# Fitting a minibinder to a helical face of an HPt domain

A binder to this site has to cover nonpolar side chains while accommodating the charged and polar groups among them. Burying hydrocarbon is generally favorable, but stripping water from a charge is costly unless a partner replaces it. The target is an HPt domain-containing protein from Monoglobus pectinilyticus, and the binder has 94 residues.

Target sequence: MTIIEFWDELGIDKDEVSARFVGNMDLAAKCTMKYIDDNTFNELQTAMAEQNYSGIEIAAHTLKGVAGNLGFSEIQKIGQRMVDNVRANIYDSLDEDFEKLKIEQKKVCELAKQL

Starting binder: QEETPDGIYRLKITFGSGSLPSLEIEAETEEDVKIAQRFENLLWILSFADGDEEIIELAKEGIKRVYAYLESREPVKDLLSEEELQEIIDELTQ

Co-folded model of the target and the binder:
Amino acid sequence: MTIIEFWDELGIDKDEVSARFVGNMDLAAKCTMKYIDDNTFNELQTAMAEQNYSGIEIAAHTLKGVAGNLGFSEIQKIGQRMVDNVRANIYDSLDEDFEKLKIEQKKVCELAKQL
Amino acid sequence: QEETPDGIYRLKITFGSGSLPSLEIEAETEEDVKIAQRFENLLWILSFADGDEEIIELAKEGIKRVYAYLESREPVKDLLSEEELQEIIDELTQ
Repeated sequence: MTIIEFWDELGIDKDEVSARFVGNMDLAAKCTMKYIDDNTFNELQTAMAEQNYSGIEIAAHTLKGVAGNLGFSEIQKIGQRMVDNVRANIYDSLDEDFEKLKIEQKKVCELAKQL
Repeated sequence: QEETPDGIYRLKITFGSGSLPSLEIEAETEEDVKIAQRFENLLWILSFADGDEEIIELAKEGIKRVYAYLESREPVKDLLSEEELQEIIDELTQ
């Protein structure tokens, strides 16, 4: 699977993301594969299990940044919503958001393994 | 990073430590600012690589190309020297 096919499968804005990698498709693919091993999602999962709201904010903020740079718009959106909610002391939706985030994370990582 | 409303686009890239130089770019077009933002993204990749030499070398290649382009632009202001750029690269790839 090429990085172009990967972006197409996820509906990613190819022009925007390609520009971030200066049109270097090998770089984009390697960074996308690196995401599979990035520990931030695991840190968020741990913080969720412990109800560590400060840890949730930190990990979700990092995750949205990484996802945004790689073009994972849905992960970025959910991560931003979790950050905004924690900053506002709103915790009721965090479990629902995290379940949606797990679905998107699994989809991205399974496809990225085919690069 | 900042963009101003006065028709001249300004982008400031700052790095985590106050001891590292910042990059400030003034450009006549939005497209030149977008090229400078690619520079910021490439520097982020050096940190994201977490010691992966293949990623680091590819990112350095992109950095050199964007730096050469920005250096050729007359309105680019306060562009880093090559030595200052190397200091940032070394810090991000520790």

The structures and binding effects described here are all computed predictions, not measurements.

The binder's first helix lies against target Ala19 through Val22, Leu27, Cys31, Lys34, Val66 and Asn69. Its second helix meets the stretch from target Asp26 to Lys34. Every swap is made in the binder, and each variant is compared with its parent, the best design up to that point.

## Ala59Asp

Ala59Asp is predicted to make the binder bind much worse. Ala59, in the second helix, only grazes target Leu27, and the aspartate variant has no reliable bound pose. A charge beside that leucine may be hard to keep hydrated. The parent stays.

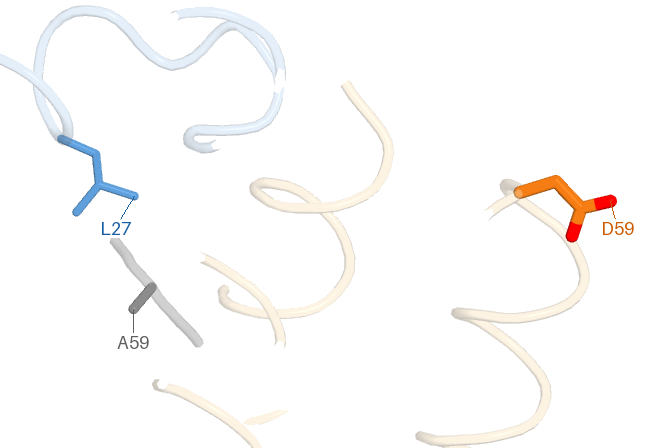
Ala59Asp overlaid on the parent's pose near target Leu27, with the old side chain gray, the new one orange and target residues blue. These views use one predicted model apiece and draw its polar contacts as dashes; only those that persist from model to model count as bonds in the text.

## Trp44Leu

Trp44Leu leaves a far weaker predicted binder and is discarded. The first-helix tryptophan rests on target Val66 and Asn69. With leucine, no dependable complex emerges, perhaps because the smaller side chain cannot cover the same surface.

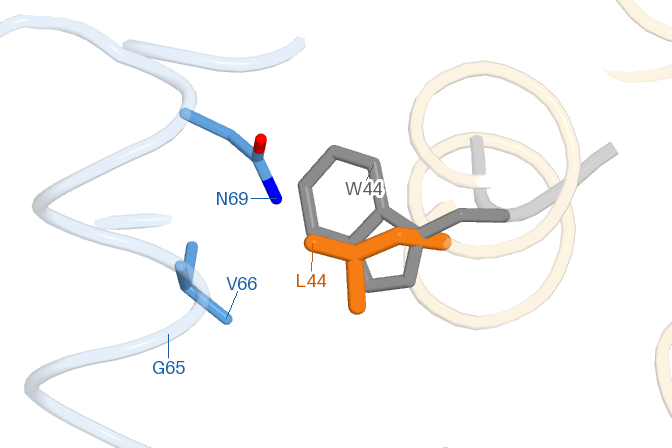
Trp44Leu beside target Gly65, Val66 and Asn69.

## Asn41His

Asn41His is predicted to benefit binding. In the first helix, Asn41 packs against target Arg20 alone, whereas histidine also reaches target Phe21 and Asn69. Its flat, polar ring seems suited to a spot with both aromatic and hydrogen-bonding neighbors. This variant becomes the parent.

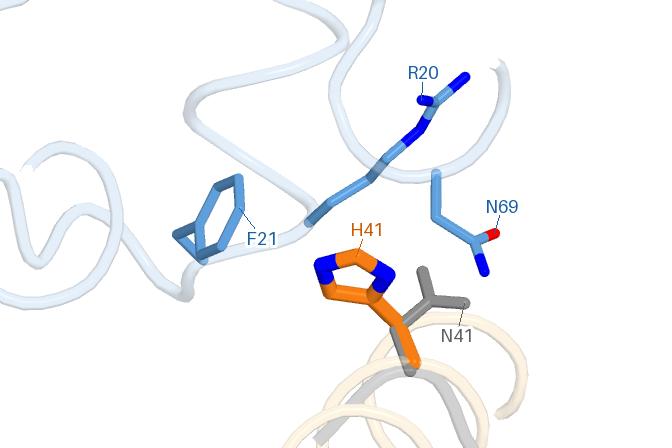
Asn41His with target Arg20, Phe21 and Asn69.

## Arg38Tyr and Leu58Asp

After Arg38Tyr and Leu58Asp together, modelled binding moves neither up nor down appreciably. In the first helix, Tyr38 keeps the arginine's contact with target Ala19 and adds Arg20. In the second, Asp58 still touches target Leu27 but trades packing on Asp26 and Lys30 for a salt bridge to Lys30. Both swaps may be harmless, or their effects may cancel. Neither is kept.

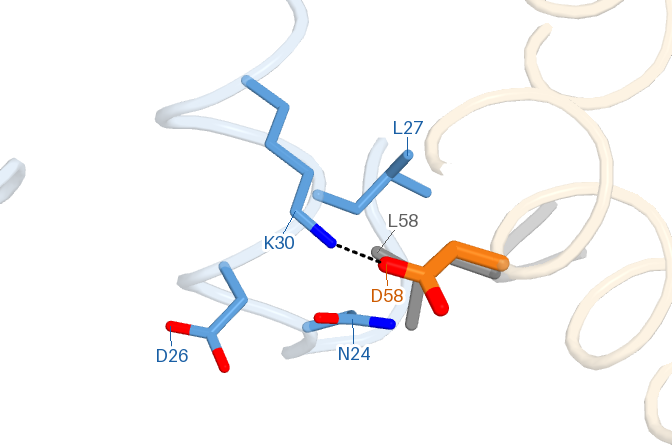
Leu58Asp among target Asn24, Asp26, Leu27 and Lys30.

## Ile45Leu

Compared with the parent, Ile45Leu is predicted to reduce affinity. Both isomers pack from the first helix against target Phe21, Leu27 and Cys31, so the contacts do not explain the loss. Isoleucine's branching may simply fit better, and it is retained.

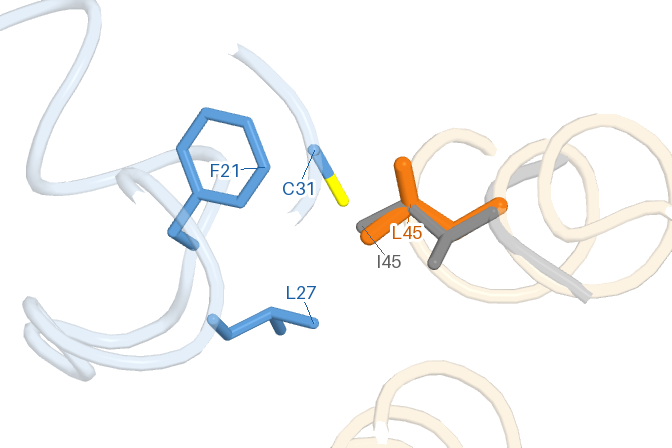
Ile45Leu against target Phe21, Leu27 and Cys31.

## Phe48Asp

Phe48Asp makes predicted binding much worse. In the current parent, this first-helix ring packs against target Cys31, Lys34, Tyr35, Val66 and Leu70. Aspartate gives up that packing for a salt bridge and a backbone hydrogen bond to Lys34, and it sits near the like-charged target Asp38.

Binder Asp50 also pairs with target Lys34, but binder Ala49 loses its hydrogen bond to that lysine, Trp44 loses target Leu70, and Ile55 loses target Cys31. New ion pairs apparently cannot repay the lost nonpolar burial. Phe48 stays.

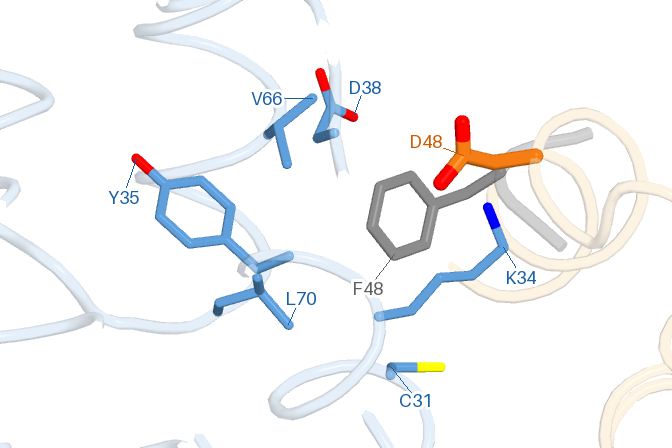
Phe48Asp with target Cys31, Lys34, Tyr35, Asp38, Val66 and Leu70.

## Trp44Tyr and Ala49Ser

Trp44Tyr with Ala49Ser leaves a much weaker binder in the model, and both are dropped. In the parent's first helix, Trp44 covers target Val66, Asn69 and Leu70, while the Ala49 backbone hydrogen-bonds to target Lys34. The variant cannot be placed with confidence. A need for the large indole would fit the leucine result too, although serine may share the blame.

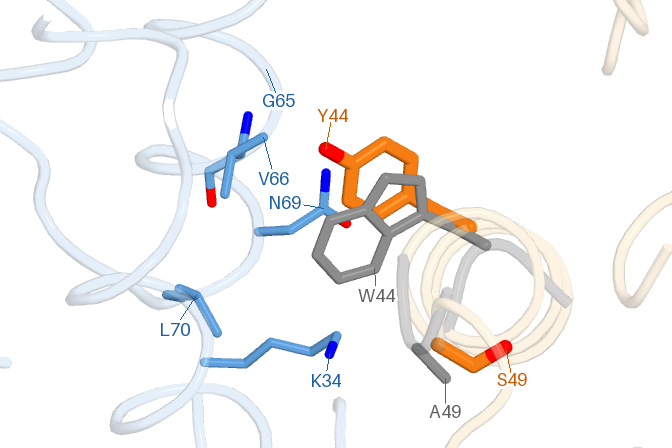
Trp44Tyr and Ala49Ser near target Lys34, Val66, Asn69 and Leu70.

## Glu54Val

Glu54Val is predicted to be roughly neutral for binding. Either side chain packs from the second helix against target Lys30. The glutamate forms a salt bridge there in the starting design but not in this parent, which suggests that its charge is dispensable. The parent is unchanged.

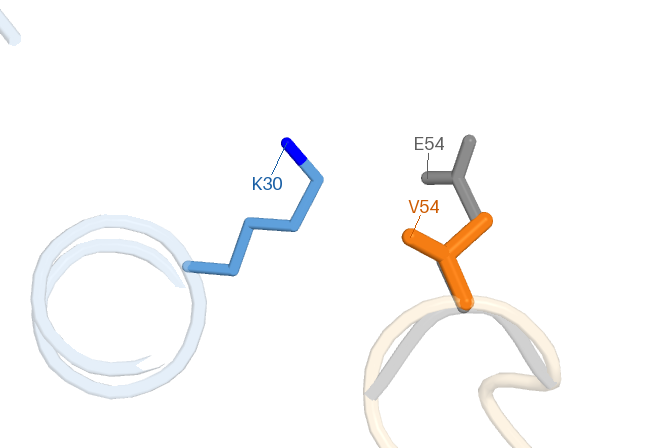
Glu54Val beside target Lys30.

## Leu42Ile

After Leu42Ile, modelled binding moves downward. Leucine packs from the first helix onto target Val22, whereas isoleucine only brushes Val22 and Leu27. Binder Trp44 also loses target Leu70. Branching nearer the backbone probably spoils a close nonpolar fit, and Leu42 remains.

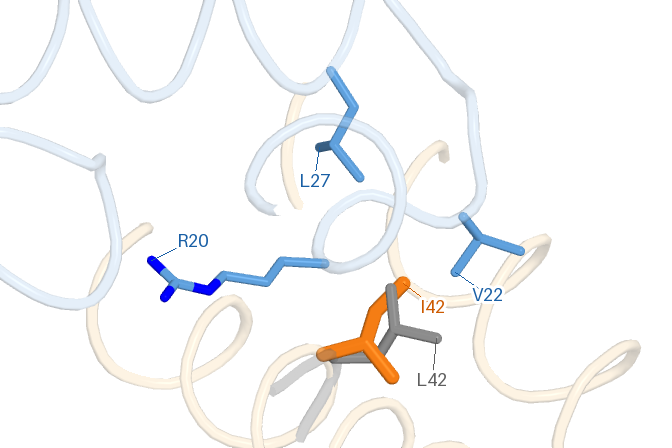
Leu42Ile near target Arg20, Val22 and Leu27.

## Gly62Leu

Gly62Leu is predicted to enhance affinity over the parent. This second-helix glycine makes no lasting contact, while leucine reaches Val22 and Asn24 in a target loop. The gain plausibly comes from covering that loop, helped by leucine's greater preference for helices. The swap is carried forward.

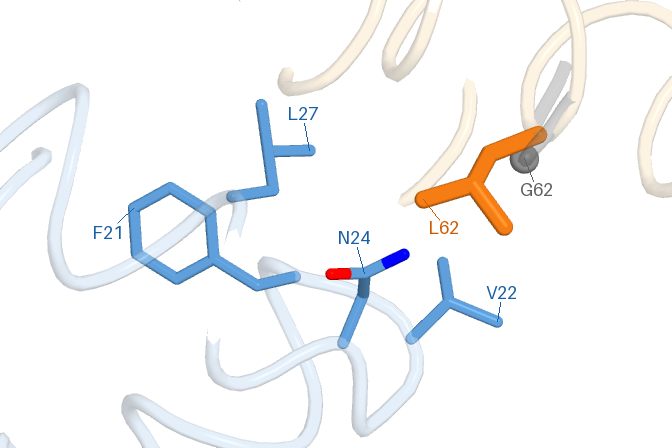
Gly62Leu facing target Phe21, Val22, Asn24 and Leu27.

## Glu3Lys

Glu3Lys makes essentially no difference to predicted binding. The position lies in a loop near the binder's amino terminus, and neither residue engages the target steadily, so the charge reversal presumably has little to act on. It is not adopted.

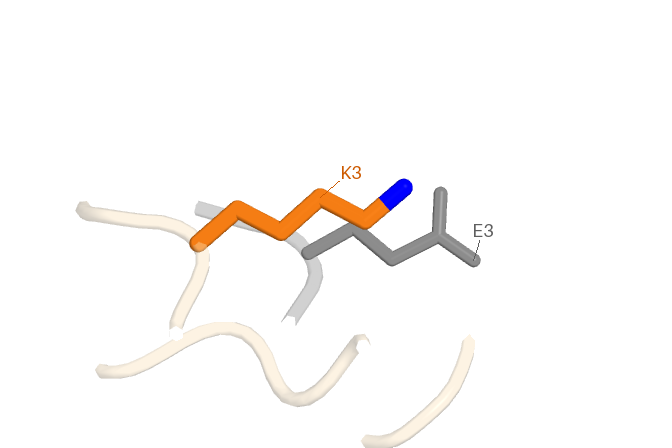
Glu3Lys, with no target residue close enough to draw.

## Arg38Phe

Arg38Phe leaves a weaker predicted binder and is set aside. In this parent, arginine packs on target Ala19 and hydrogen-bonds to its backbone. Phenylalanine lies against target Val22 instead. Binder His41 gains hydrogen bonds to target Asn69 and the Arg20 backbone, and binder Val66 settles on target Val22, but Leu58 loses target Asp26 and Leu62 loses target Asn24.

Contact with Ala19 may be what matters, since tyrosine preserves it in the earlier, neutral pair of swaps.

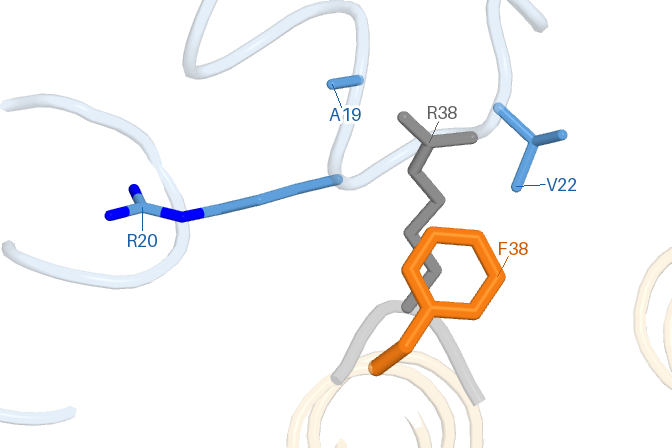
Arg38Phe with target Ala19, Arg20 and Val22.

## Glu54Asp and Leu58Phe

Together, Glu54Asp and Leu58Phe are predicted to be highly detrimental to binding. In the parent's second helix, both positions touch target Lys30, and Leu58 also meets target Asp26 and Leu27. The variant yields no trustworthy pose. The ring may crowd this surface, but its effect cannot be separated from that of the shortened acid. The parent stands.

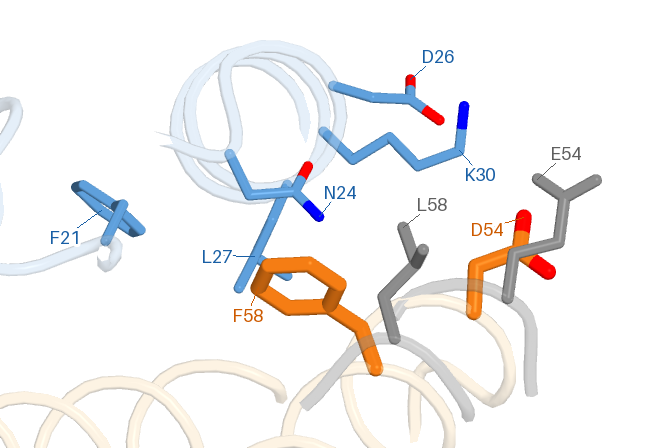
Glu54Asp and Leu58Phe overlaid on the parent's pose near target Asp26, Leu27 and Lys30.

## Leu42Arg

After Leu42Arg, modelled binding falls steeply. The leucine's packing on target Val22 gives way to an uncertain pose. A long, charged side chain is probably a poor partner for valine, and, as with isoleucine, the position seems to need leucine's particular fit. The swap is rejected.

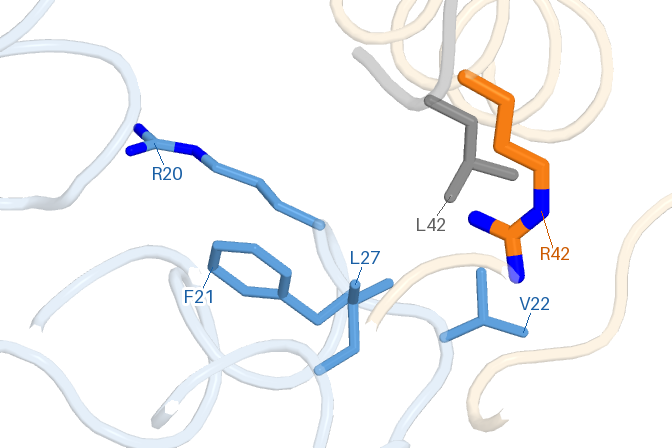
Leu42Arg overlaid on the parent's pose near target Arg20, Phe21, Val22 and Leu27.

## Leu58Phe and Leu62Lys

Leu58Phe with Leu62Lys is predicted to reduce affinity sharply. Phe58 keeps target Leu27 but shifts from Asp26 and Lys30 toward Val22 and Asn24. Lys62 keeps target Val22 and gives up Asn24.

Elsewhere, binder His41 hydrogen-bonds to target Asn69, Ile55 reaches target Leu27, and Glu54 exchanges packing on target Lys30 for a salt bridge. However, binder Arg38 loses target Ala19 and Ile45 loses target Cys31. The disturbance thus reaches both helices, and either swap could be responsible. Neither is retained.

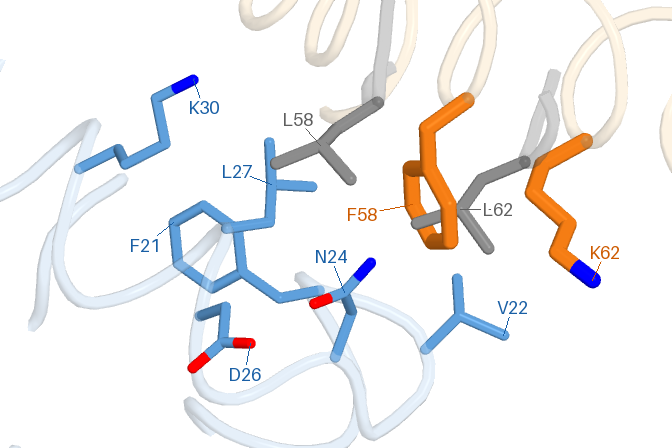
Leu58Phe and Leu62Lys with target Val22, Asn24, Asp26, Leu27 and Lys30.

## Val66Trp

Val66Trp makes the binder bind worse in the model. Binder Val66, in the second helix, barely reaches target Val22. Tryptophan packs against it, but binder Leu62 loses that same valine and Leu58 loses target Asp26. The bulky ring appears to displace useful contacts, so valine stays.

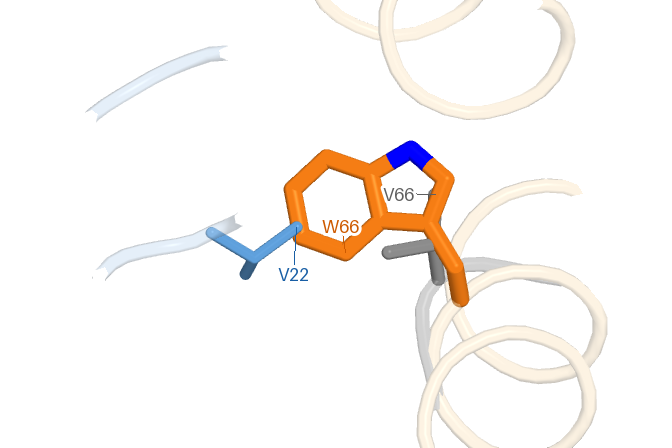
Val66Trp beside target Val22.

## Leu58Tyr

Leu58Tyr leaves a binder that is expected to be weaker. Tyrosine retains packing on target Asp26, Leu27 and Lys30, reaches Asn24, and hydrogen-bonds to Asp26. Binder Glu54 also forms a salt bridge with target Lys30.

These added contacts do not account for a loss. Still, every variant with a ring at position 58 fares worse, while the one with a small aspartate holds level, which suggests limited room. Leu58 is kept.

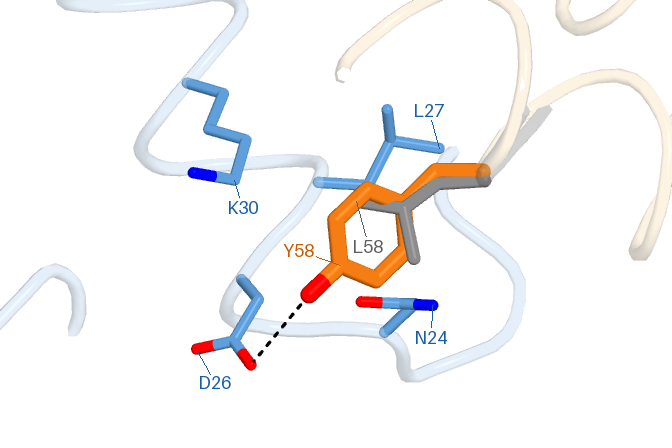
Leu58Tyr among target Asn24, Asp26, Leu27 and Lys30.

## Pro75Gly and Asp78Gly

Pro75Gly and Asp78Gly together are predicted to benefit binding. Both lie in a binder loop with no steady target contact before or after, so the interface offers no explanation. Glycines might let the loop relax, though neither swap can be credited alone. Both enter the parent.

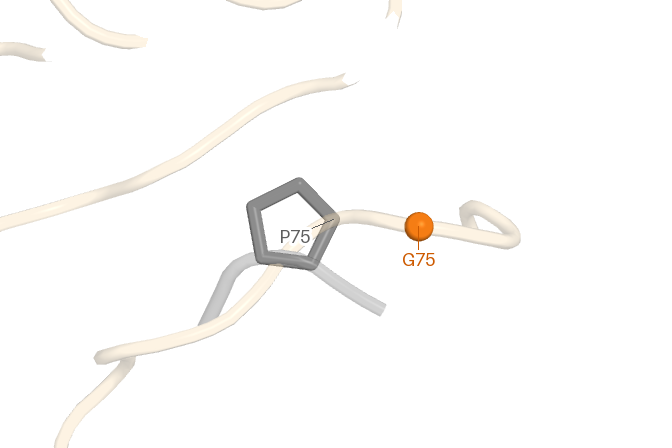
Pro75Gly, with the earlier binder overlaid on the variant's pose and no target residue close enough to draw.

## Glu2Val and Glu53Gln

With Glu2Val and Glu53Gln, modelled binding moves upward. Position 2 is in the amino-terminal loop and position 53 is in the second helix, and neither holds a target contact in parent or variant. The pair removes negative charge, but the contacts leave the gain unexplained. Both swaps are kept.

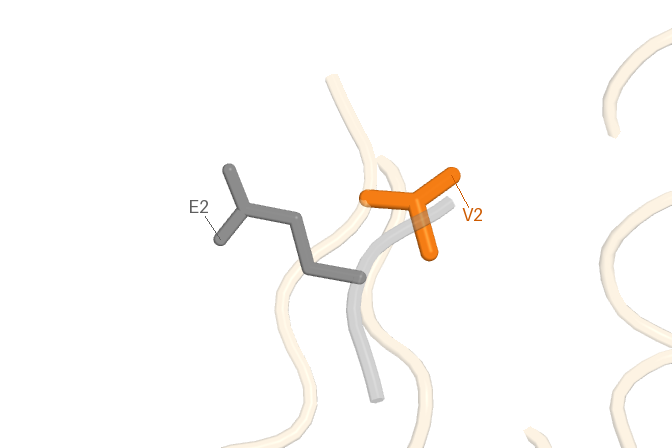
Glu2Val, with no target residue close enough to draw.

## The resulting design

The best design combines Asn41His, Gly62Leu, Pro75Gly, Asp78Gly, Glu2Val and Glu53Gln. It is predicted to bind far better than the starting binder, with a confidently modelled interface in which His41 hydrogen-bonds to target Arg20 and Asn69.

Final binder: QVETPDGIYRLKITFGSGSLPSLEIEAETEEDVKIAQRFEHLLWILSFADGDQEIIELAKELIKRVYAYLESREGVKGLLSEEELQEIIDELTQ

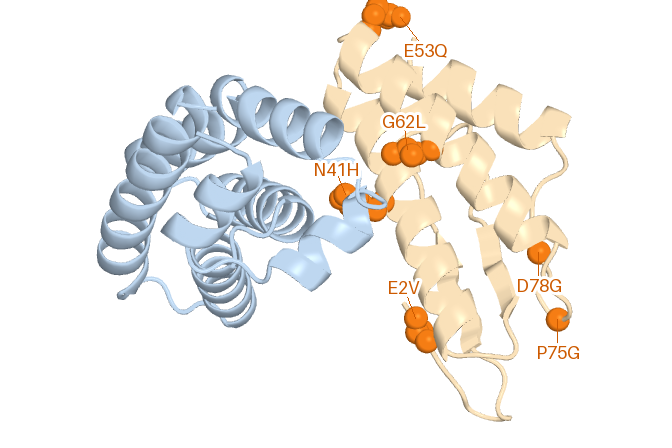
The final complex, with the target pale blue, the binder pale orange and side chains that differ from the start as orange spheres.

## What this target wants from a binder

The predictions favor a closely fitted nonpolar core on the binder's first helix: Trp44 over target Val66, Asn69 and Leu70; Phe48 among target Cys31, Lys34, Tyr35, Val66 and Leu70; Ile45 against target Phe21, Leu27 and Cys31; and Leu42 on target Val22. At the edge, they favor a polar ring at binder position 41 and a side chain at 38 that holds target Ala19, as arginine does.

On the second helix, they favor medium-sized aliphatic residues, with Leu58 beside target Leu27 and Leu62 covering target Val22 and Asn24. Binder Ile55 also packs in the interface but is untested, while position 54 accepts glutamate or valine.

The predictions disfavor charges at binder positions 42, 48 and 59, smaller residues at 44, bulky rings at 58 and 66, and even isomer exchanges at 42 and 45. An added salt bridge or hydrogen bond is no assurance of better predicted binding when it comes at the expense of fit.